# Interface edits in a minibinder against an alphaproteobacterial protein-disulfide isomerase

A loop phenylalanine is the hub of the site on this protein-disulfide isomerase from Alphaproteobacteria, and several side chains of the 73-residue starting minibinder converge on it. Nothing here is measured: all structures and changes in binding are computed.

Target sequence: MNDLTRRRLMGLALSTALVSAMGLPAFAEGEDAALPEVPELVLGSPDAKVELKEYASYTCPHCANFHSEVFKQLKADYIDTGKVRFVFREVYFDRYGLWAAILARCGGEMRYFGLNGILFDKQKDWAASDDPAVVIANLKTIGKAAGLADAQMEACFADQKFAEALVANFQKTMEADGVDSTPTLFINGTKHSNMSYSDLKALLDAELAK

Starting binder: QFSAALRVLIFYLLADDKEEFKRKFEEILEKSPESEREKLRKIYEALRELFDKPVLTDEDRKRFFEAARAVSQ

Predicted structure:
């Protein structure tokens, strides 16, 4: 009973001539539903009173500067202490930024923020070529130093469906949050431009005092 | 509508696929109302300018966001 009903429903829902004839936007919507899920990129306690969300690109020099001058102190003083939950949102301006994100995600949740930090710290090293083959080799060298196997990295870079899901997720979140520069910060949903650690600390302390 | 167009164009820009980028844009344009076509062309041209730039400047990143903002308006 359920097998026959499911077989007919699946045939009507997936491949009916009516759905196919109605147009590509409906199949584009269905293609989005067929894409793999994109894991959230989160540090810190889920019970933290304050959420800080950062939109950043691995190829943006201002984002690398924020990482070196702000994020390391932020992590020590607010994230690791349970005061702030940190959300990282990837921005893809170019293929190198997308490739860096694929590498950072390749080792799973446990390795993401370690690779995230290395990618920003070494931005001028791995991204400093007009030759795409050189950039891929540089990224693989970083991944190998972080404990990723060559075959593992090759599989991650070949996963076109996941790359499609990353781009779809980026476009959706960028539009929903109205992102117009990098880095962009959201403190409990309030949008801010790039800032110093002292200014960020003042804003976070004010939110924590509420 | 414009959000779906932007997503498709961004994907093929990042895939470095000029032929598919153009072909998908032409499909989007043909299916779009005439009143929307000028805005779609502006989005297309802004993103197309980024194709052969492996390293983007601050002005290029600003152009990217301006194209994306045009979708929201």
């Amino acid at each position: 009973m359920n097998d026959l009903t499911r077989r007919r429903l699946m045939g009507l829902a997936l491949s009916t001539a009516l759905v196919s004839a109605m147009g590509l936007p409906a199949f584009a919507e269905g293609e989005d539903a067929a894409l793999p899920e994109v894991p959230e990129l989160v540090l810190g306690s889920p019970d933290a009173k304050v959420e800080l969300k950062e939109y950043a690109s691995y190829t943006c020099p201002h984002c690398a500067n924020f990482h070196s001058e702000v994020f390391k102190q932020l992590k020590a003083d607010y994230i690791d202490t349970g005061k702030v939950r940190f959300v990282f949102r990837e921005v893809y301006f170019d293929r190198y930024g997308l490739w860096a994100a694929i590498l950072a995600r390749c080792g799973g949740e446990m390795r993401y923020f370690g690779l995230n930090g290395i990618l920003f710290d070494k931005q001028k090293d791995w991204a400093a070529s007009d030759d795409p083959a050189v950039v891929i080799a540089n990224l693989k060298t970083i991944g190998k130093a972080a404990g990723l196997a060559d075959a593992q990295m090759e599989a991650c870079f070949a996963d076109q469906k996941f790359a499609e899901a990353l781009v779809a997720n980026f476009q959706k979140t960028m539009e929903a949050d109205g992102v117009d520069s990098t880095p962009t910060l959201f403190i409990n949903g309030t949008k801010h431009s790039n800032m110093s650690y002292s200014d960020l600390k003042a804003l976070l302390d004010a939110e924590l005092a509420k | 509508q414009f959000s779906a167009a932007l997503r498709v164009l961004i994907f093929y820009l990042l895939a470095d696929d000029k032929e598919e980028f153009k072909r998908k844009f032409e499909e989007i344009l043909e299916k779009s109302p005439e009143s929307e076509r000028e805005k779609l062309r502006k989005i297309y041209e802004a993103l197309r300018e980024l194709f052969d730039k492996p390293v983007l400047t601050d002005e290029d990143r600003k152009r990217f966001f301006e194209a994306a903002r045009a979708v929201s308006q």

That residue, target Phe93, meets binder Leu56 and, from helix 4, Arg61, Phe64 and Phe65. Binder helix 1 lies against the target helix carrying Val167 and Gln171. Each mutant is built on the best design so far, the incumbent, and compared with it. Residues belong to the binder unless assigned to the target.

## Asp52Gly + Val55Thr

Asp52Gly + Val55Thr gives a large predicted gain in affinity and becomes the incumbent. Neither loop position holds a steady contact with the target before or after, although the pose shifts. Glycine may let the loop adopt a more suitable conformation, but the contacts do not explain the gain, and neither edit can be credited alone.

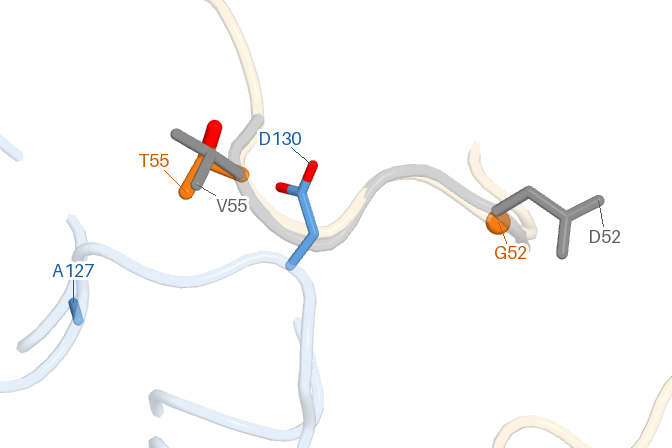
Asp52Gly + Val55Thr with target Ala127 and Asp130, showing old side chains in gray, new ones in orange and target residues in blue. The close-ups each come from a single predicted structure, whose polar contacts are dashed; the description keeps to bonds found in a majority of the models.

## Leu6Tyr + Phe65His + Ala68Ile

Against the incumbent, Leu6Tyr + Phe65His + Ala68Ile is predicted to bind far more weakly. Beforehand, Leu6 rests on target Gln171, Ala68 on target Met174, and Phe65 on target Phe93, Met174 and the Val179 to Thr182 loop. The mutant cannot be placed reliably. A polar histidine on this partly hydrophobic patch, or crowding by the two enlarged side chains, could be responsible.

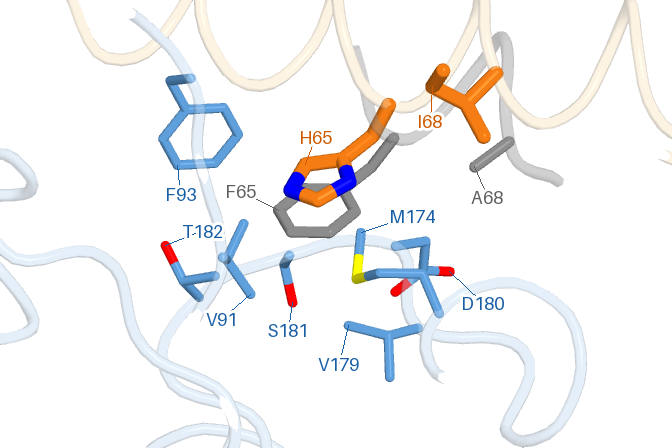
Phe65His + Ala68Ile with target Phe93, Met174 and Val179 to Thr182.

## Leu6Ile + Asp16Asn + Val71Met

The binder bearing Leu6Ile + Asp16Asn + Val71Met is expected to hold the target less well than the incumbent. Asn16 still lies against target Arg95 but lacks aspartate's salt bridge, and Ile6 only grazes target Gln171. Met71 settles onto target Glu175, which loses its hydrogen bond with binder Ser3. The missing charge pair is one plausible cause.

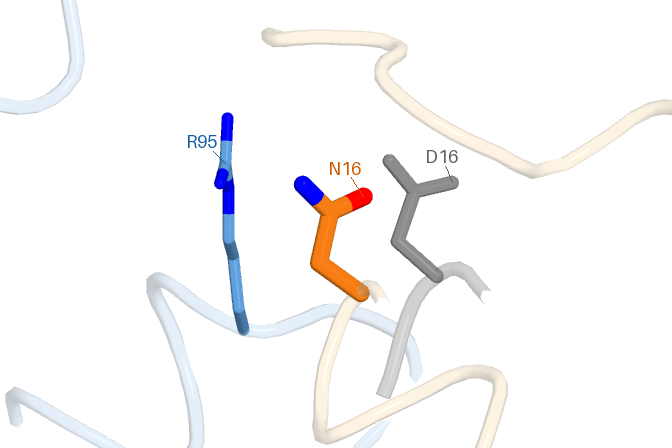
Asp16Asn with target Arg95.

## Arg61Ala

Modelled binding of the Arg61Ala mutant is severely impaired. Arg61 lies against target Cys60 and Phe93, whereas the alanine mutant has no dependable pose. Arginine offers a long aliphatic stem and a flat head for packing, and a methyl group probably cannot reach the same surface.

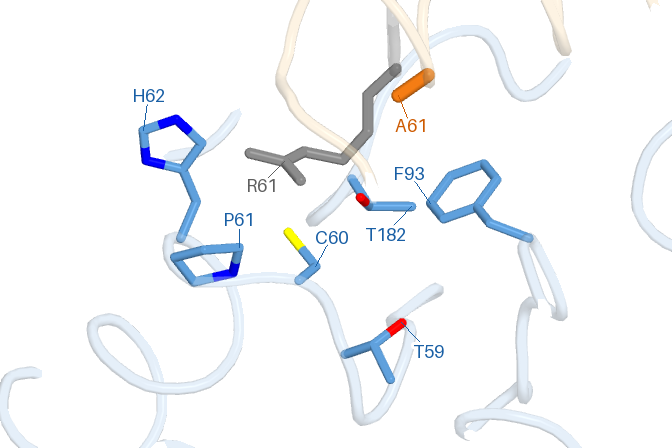
Arg61Ala with target Cys60, His62 and Phe93.

## Phe64Leu

Phe64Leu gives a large predicted loss in affinity. Phe64 sits among target Phe93, Phe170 and Met174, and with leucine no convincing complex emerges. Because leucine is also hydrophobic, this aromatic and sulfur-bearing cluster appears to need the size or flatness of a ring.

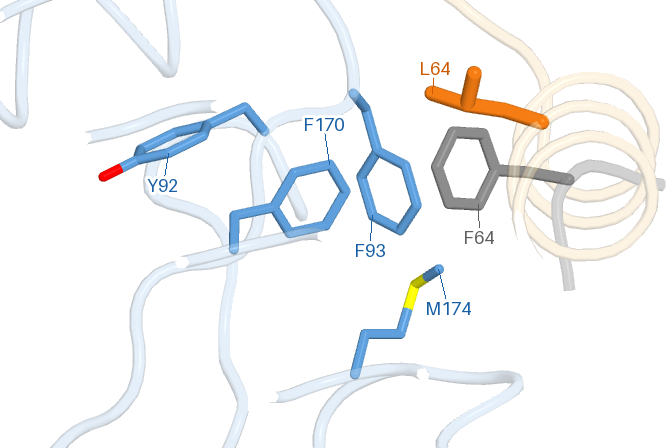
Phe64Leu with target Tyr92, Phe93, Phe170 and Met174.

## Asp58Tyr

Relative to the incumbent, Asp58Tyr is computed to bind much more weakly. Asp58 touches target His62 and hydrogen-bonds to it, while tyrosine finds no lasting partner. In the shifted pose, Arg61 leaves target Cys60 and Phe65 leaves target Thr182. A short carboxylate paired with the histidine may therefore position this edge of helix 4.

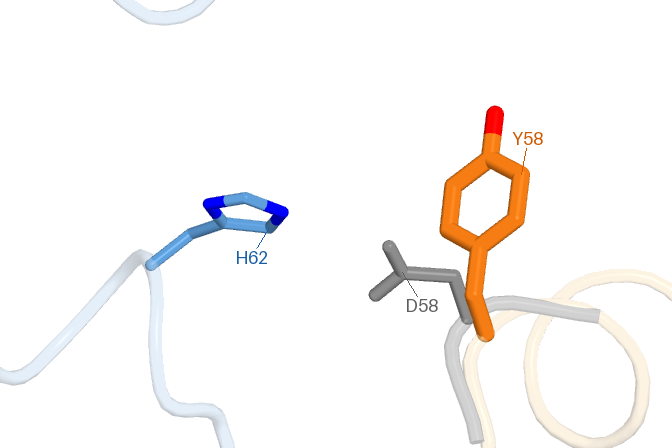
Asp58Tyr with target His62.

## Arg23Glu + Lys24Thr

The binder carrying Arg23Glu + Lys24Thr is predicted to grip the target far less well than the incumbent. These helix 2 positions make no steady target contact in either design, so contacts leave the loss and the shifted pose unexplained. Removing two positive charges and adding a negative one might disturb the fold or disfavor approach to the site's acidic residues.

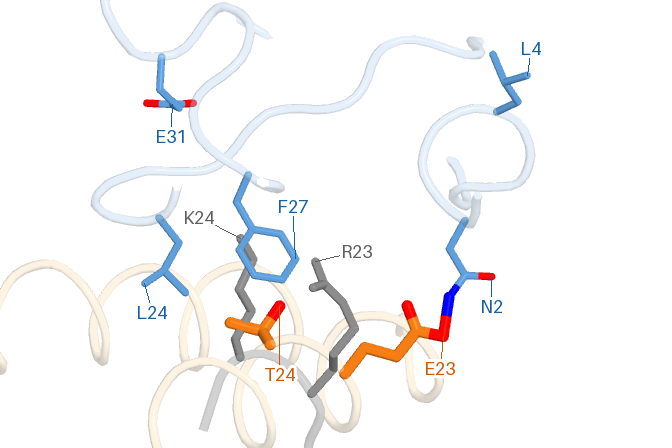
Arg23Glu + Lys24Thr with target Asn2, Leu4, Leu24, Phe27 and Glu31.

## Arg23Lys + Phe64Ala

Predicted binding is greatly impaired by Arg23Lys + Phe64Ala. Arg23 has no steady target partner and lysine preserves its charge, but Ala64 lacks the ring that meets target Phe93, Phe170 and Met174. No reliable pose remains. Given the Phe64Leu result, the missing ring is the likelier cause.

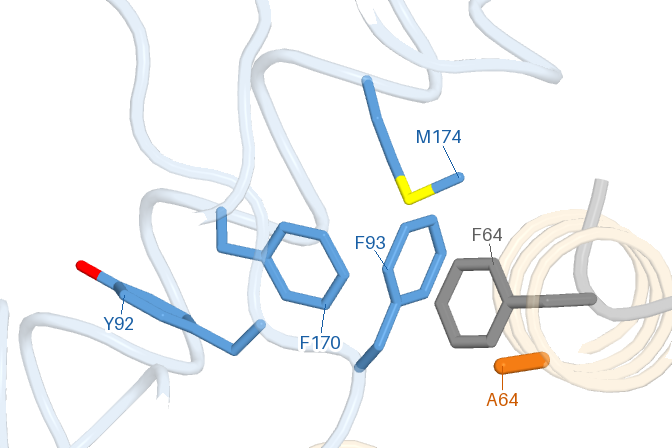
Phe64Ala with target Tyr92, Phe93, Phe170 and Met174.

## Ser3Asn + Pro54Met + Val71Lys

Ser3Asn + Pro54Met + Val71Lys brings a loss in computed affinity. Asn3 drops serine's hydrogen bond to target Glu175, against which Lys71 now rests. Met54 keeps proline's contact with target Asp130 and adds target Tyr96, but Leu6 slips off target Gln171 and Phe64 off target Met174. The added packing apparently does not offset these losses or the removal of proline's rigidity.

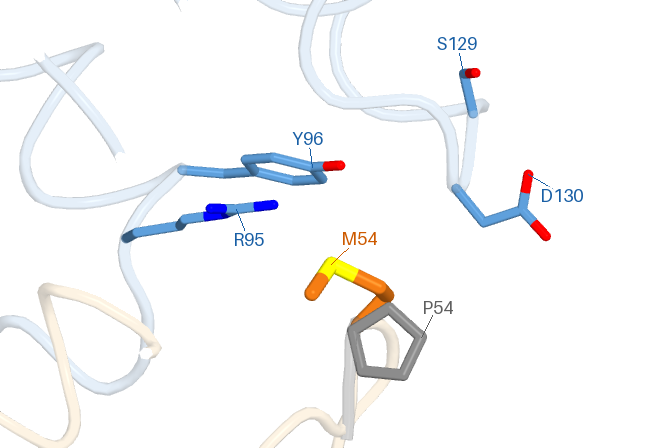
Pro54Met with target Arg95, Tyr96, Ser129 and Asp130.

## Ser3Phe

Ser3Phe is about equivalent to the incumbent in predicted binding and is not carried forward. The hydrogen bond to target Glu175 disappears, and phenylalanine finds no steady partner. As the pose shifts, Arg7 forms a salt bridge with that glutamate and several packing contacts are exchanged, so gains and losses may cancel.

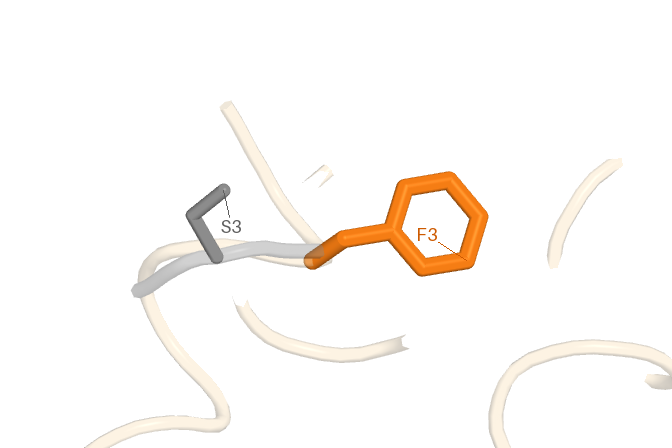
Ser3Phe, with the old binder laid onto the new pose and no target residue near enough to draw.

## Pro54Lys

The binder bearing Pro54Lys is expected to stick less well than the incumbent. Both side chains touch target Asp130, so the contacts do not account for the decline, and lysine forms no salt bridge there. Proline may matter mainly by restraining the loop, which would also fit the mutant containing Met54.

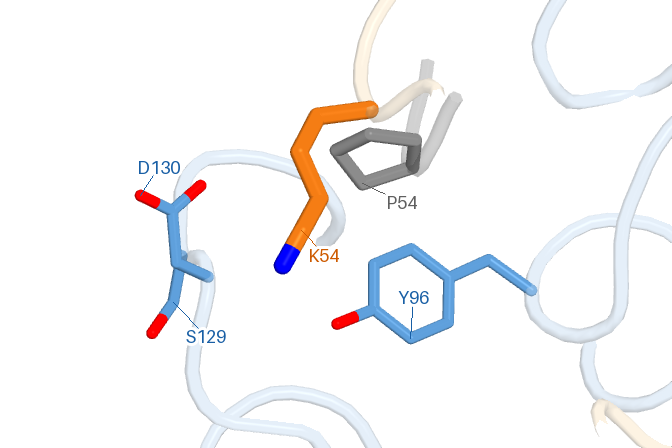
Pro54Lys with target Tyr96, Ser129 and Asp130.

## Asp58Ile + Arg61Tyr

Computed binding of Asp58Ile + Arg61Tyr is heavily impaired. The binder adopts a different pose, and these positions give up target His62 and Cys60. Ile58 moves onto target Phe93, Met174 and Val179 to Ser181, while Tyr61 meets target Phe170 and Met174 and hydrogen-bonds to the backbone of target Tyr92. Much of this surface previously held Phe64 and Phe65, so the new contacts probably replace a better arrangement.

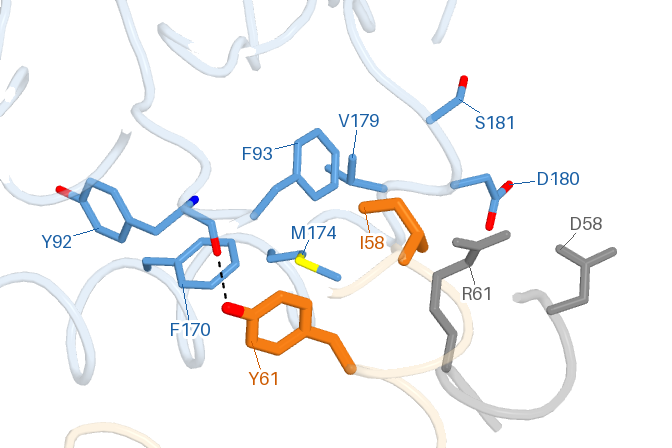
Asp58Ile + Arg61Tyr with target Tyr92, Phe93, Phe170 and Met174, the old binder laid onto the new pose.

## Leu13Tyr

Leu13Tyr gives a large predicted gain in affinity and becomes the incumbent. Leucine only brushes target Phe93, whereas tyrosine packs against it and hydrogen-bonds to its backbone. In the adjusted pose, Arg7 gains a hydrogen bond to target Gln171, Ile10 meets the same residue, and Phe11 reaches target Gln160. Ser3 loses its bond to target Glu175, and Phe64 and Ala68 leave target Met174. A ring tipped with a hydroxyl plausibly suits a loop offering both hydrophobic surface and accessible backbone.

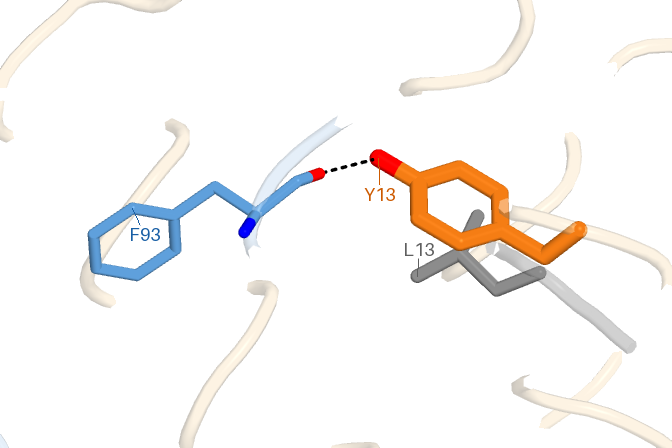
Leu13Tyr with target Phe93.

## Gln1Ser + Phe11Tyr + Phe65Met

Against the incumbent, Gln1Ser + Phe11Tyr + Phe65Met is predicted to bind more strongly, and all three edits are kept. Ser1 touches target Glu31, where glutamine had no steady partner. Tyr11 gives up phenylalanine's contacts with target Gln160, Ala163, Glu164 and Val167. Met65 covers a smaller patch than the ring did, retaining target Phe93, Val179 and Asp180.

Helix 1 also reseats. Phe2 gains target Leu35, Glu164 and Ala168 as Arg7 disengages. Tyr12 now bonds to the backbone of target Phe93, and Tyr13 to that of target Tyr92. This rearrangement may underlie the gain, though no single edit can be credited.

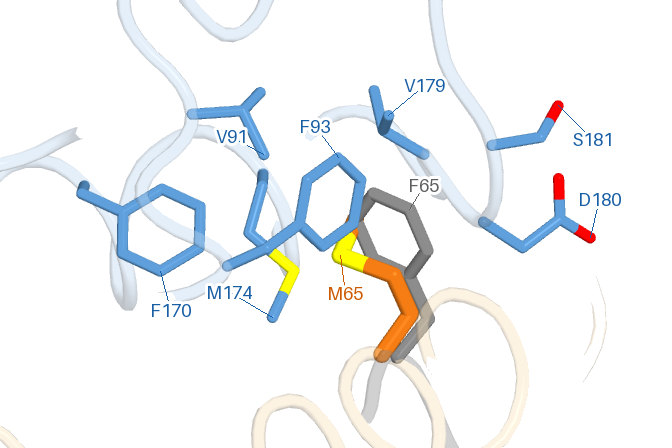
Phe65Met with target Phe93, Met174, Val179 and Asp180.

## Arg7Tyr + Tyr12Phe

The binder carrying Arg7Tyr + Tyr12Phe is modelled to hold the target less well than the incumbent. Phe12 loses tyrosine's backbone hydrogen bond and its packing against target Phe93 and Asp94, and merely skims target Gln160. Position 7, previously free, meets target Leu35, Val167 and Ala168, while Phe2 loses its hold on an overlapping patch. Either the missing hydroxyl or the displacement of Phe2 could explain the decline.

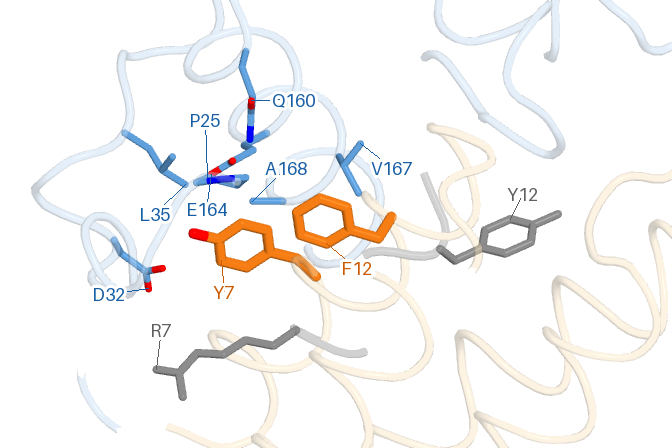
Arg7Tyr + Tyr12Phe with target Leu35, Gln160, Val167 and Ala168, the old binder laid onto the new pose.

## Ser1Leu + Tyr13Trp + Pro54Val

Predicted binding of Ser1Leu + Tyr13Trp + Pro54Val is severely impaired. In the incumbent, Ser1 touches target Glu31, Pro54 touches target Asp130, and Tyr13 nestles among target Tyr92, Asp94, Leu98 and Val167. The mutant yields no trustworthy pose. Tryptophan is bulkier and lacks the hydroxyl, which may spoil that fit, although replacing proline could also contribute.

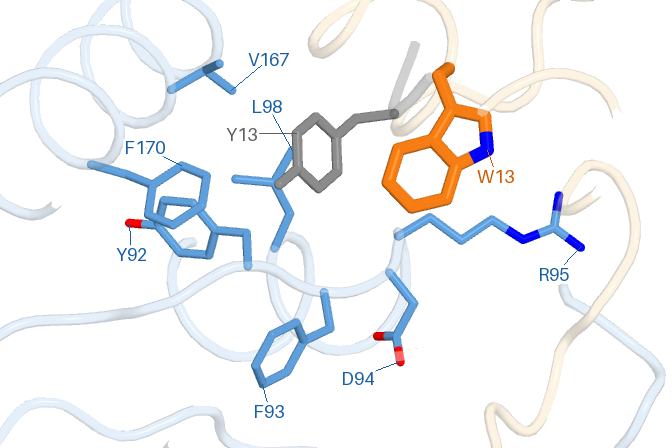
Tyr13Trp with target Tyr92, Phe93, Asp94, Leu98 and Val167.

## Asp58Leu + Arg61Leu + Met65Leu

Asp58Leu + Arg61Leu + Met65Leu brings a large loss in expected affinity. The edits replace the partner of target His62, the arginine on target Cys60 and Phe93, and the methionine on target Phe93, Val179 and Asp180. The binder can no longer be positioned with confidence. As with earlier edits at 58 and 61, hydrophobicity seems a poor substitute for polar pairing and reach.

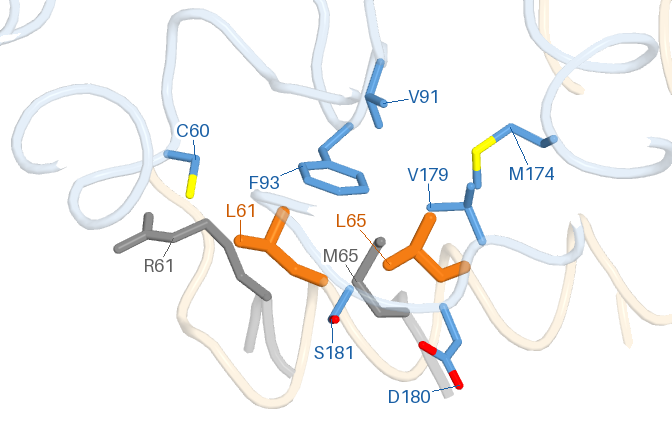
Arg61Leu + Met65Leu with target Cys60, Phe93, Val179 and Asp180.

## The resulting design and the target's preferences

The best design combines Asp52Gly + Val55Thr, Leu13Tyr and Gln1Ser + Phe11Tyr + Phe65Met. It is predicted to bind far better than the start, with a confidently modelled interface.

Final binder: SFSAALRVLIYYYLADDKEEFKRKFEEILEKSPESEREKLRKIYEALRELFGKPTLTDEDRKRFMEAARAVSQ

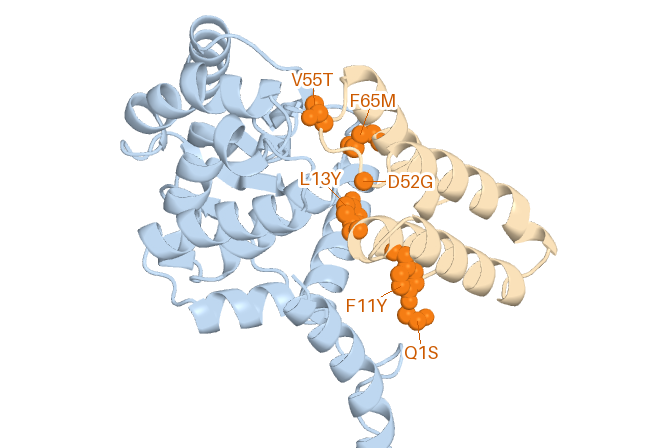
The whole final complex, with the target in pale blue, the binder in pale orange and side chains that differ from the start as orange spheres.

The predictions favor a binder that engages target Tyr92 and Phe93 with two helices. On helix 1, they favor tyrosines at 12 and 13, which combine ring packing with hydrogen bonds to the target backbone; only position 13 is tested alone. On helix 4, they favor a short hydrogen-bonding aspartate at 58 for target His62, a long arginine at 61 for target Cys60 and Phe93, and phenylalanine at 64 for target Phe93 and Phe170. Position 65 accommodates phenylalanine or methionine. In the loop, the preferred combination is Gly52 and Thr55 with Pro54 retained.

The predictions disfavor shrinking 61 or 64, placing hydrophobic or aromatic residues at 58, and replacing the basic pair at 23 and 24 with acidic and neutral residues. They also argue against adding contacts at the cost of moving helix 4 from its seat beside target His62 and Phe93.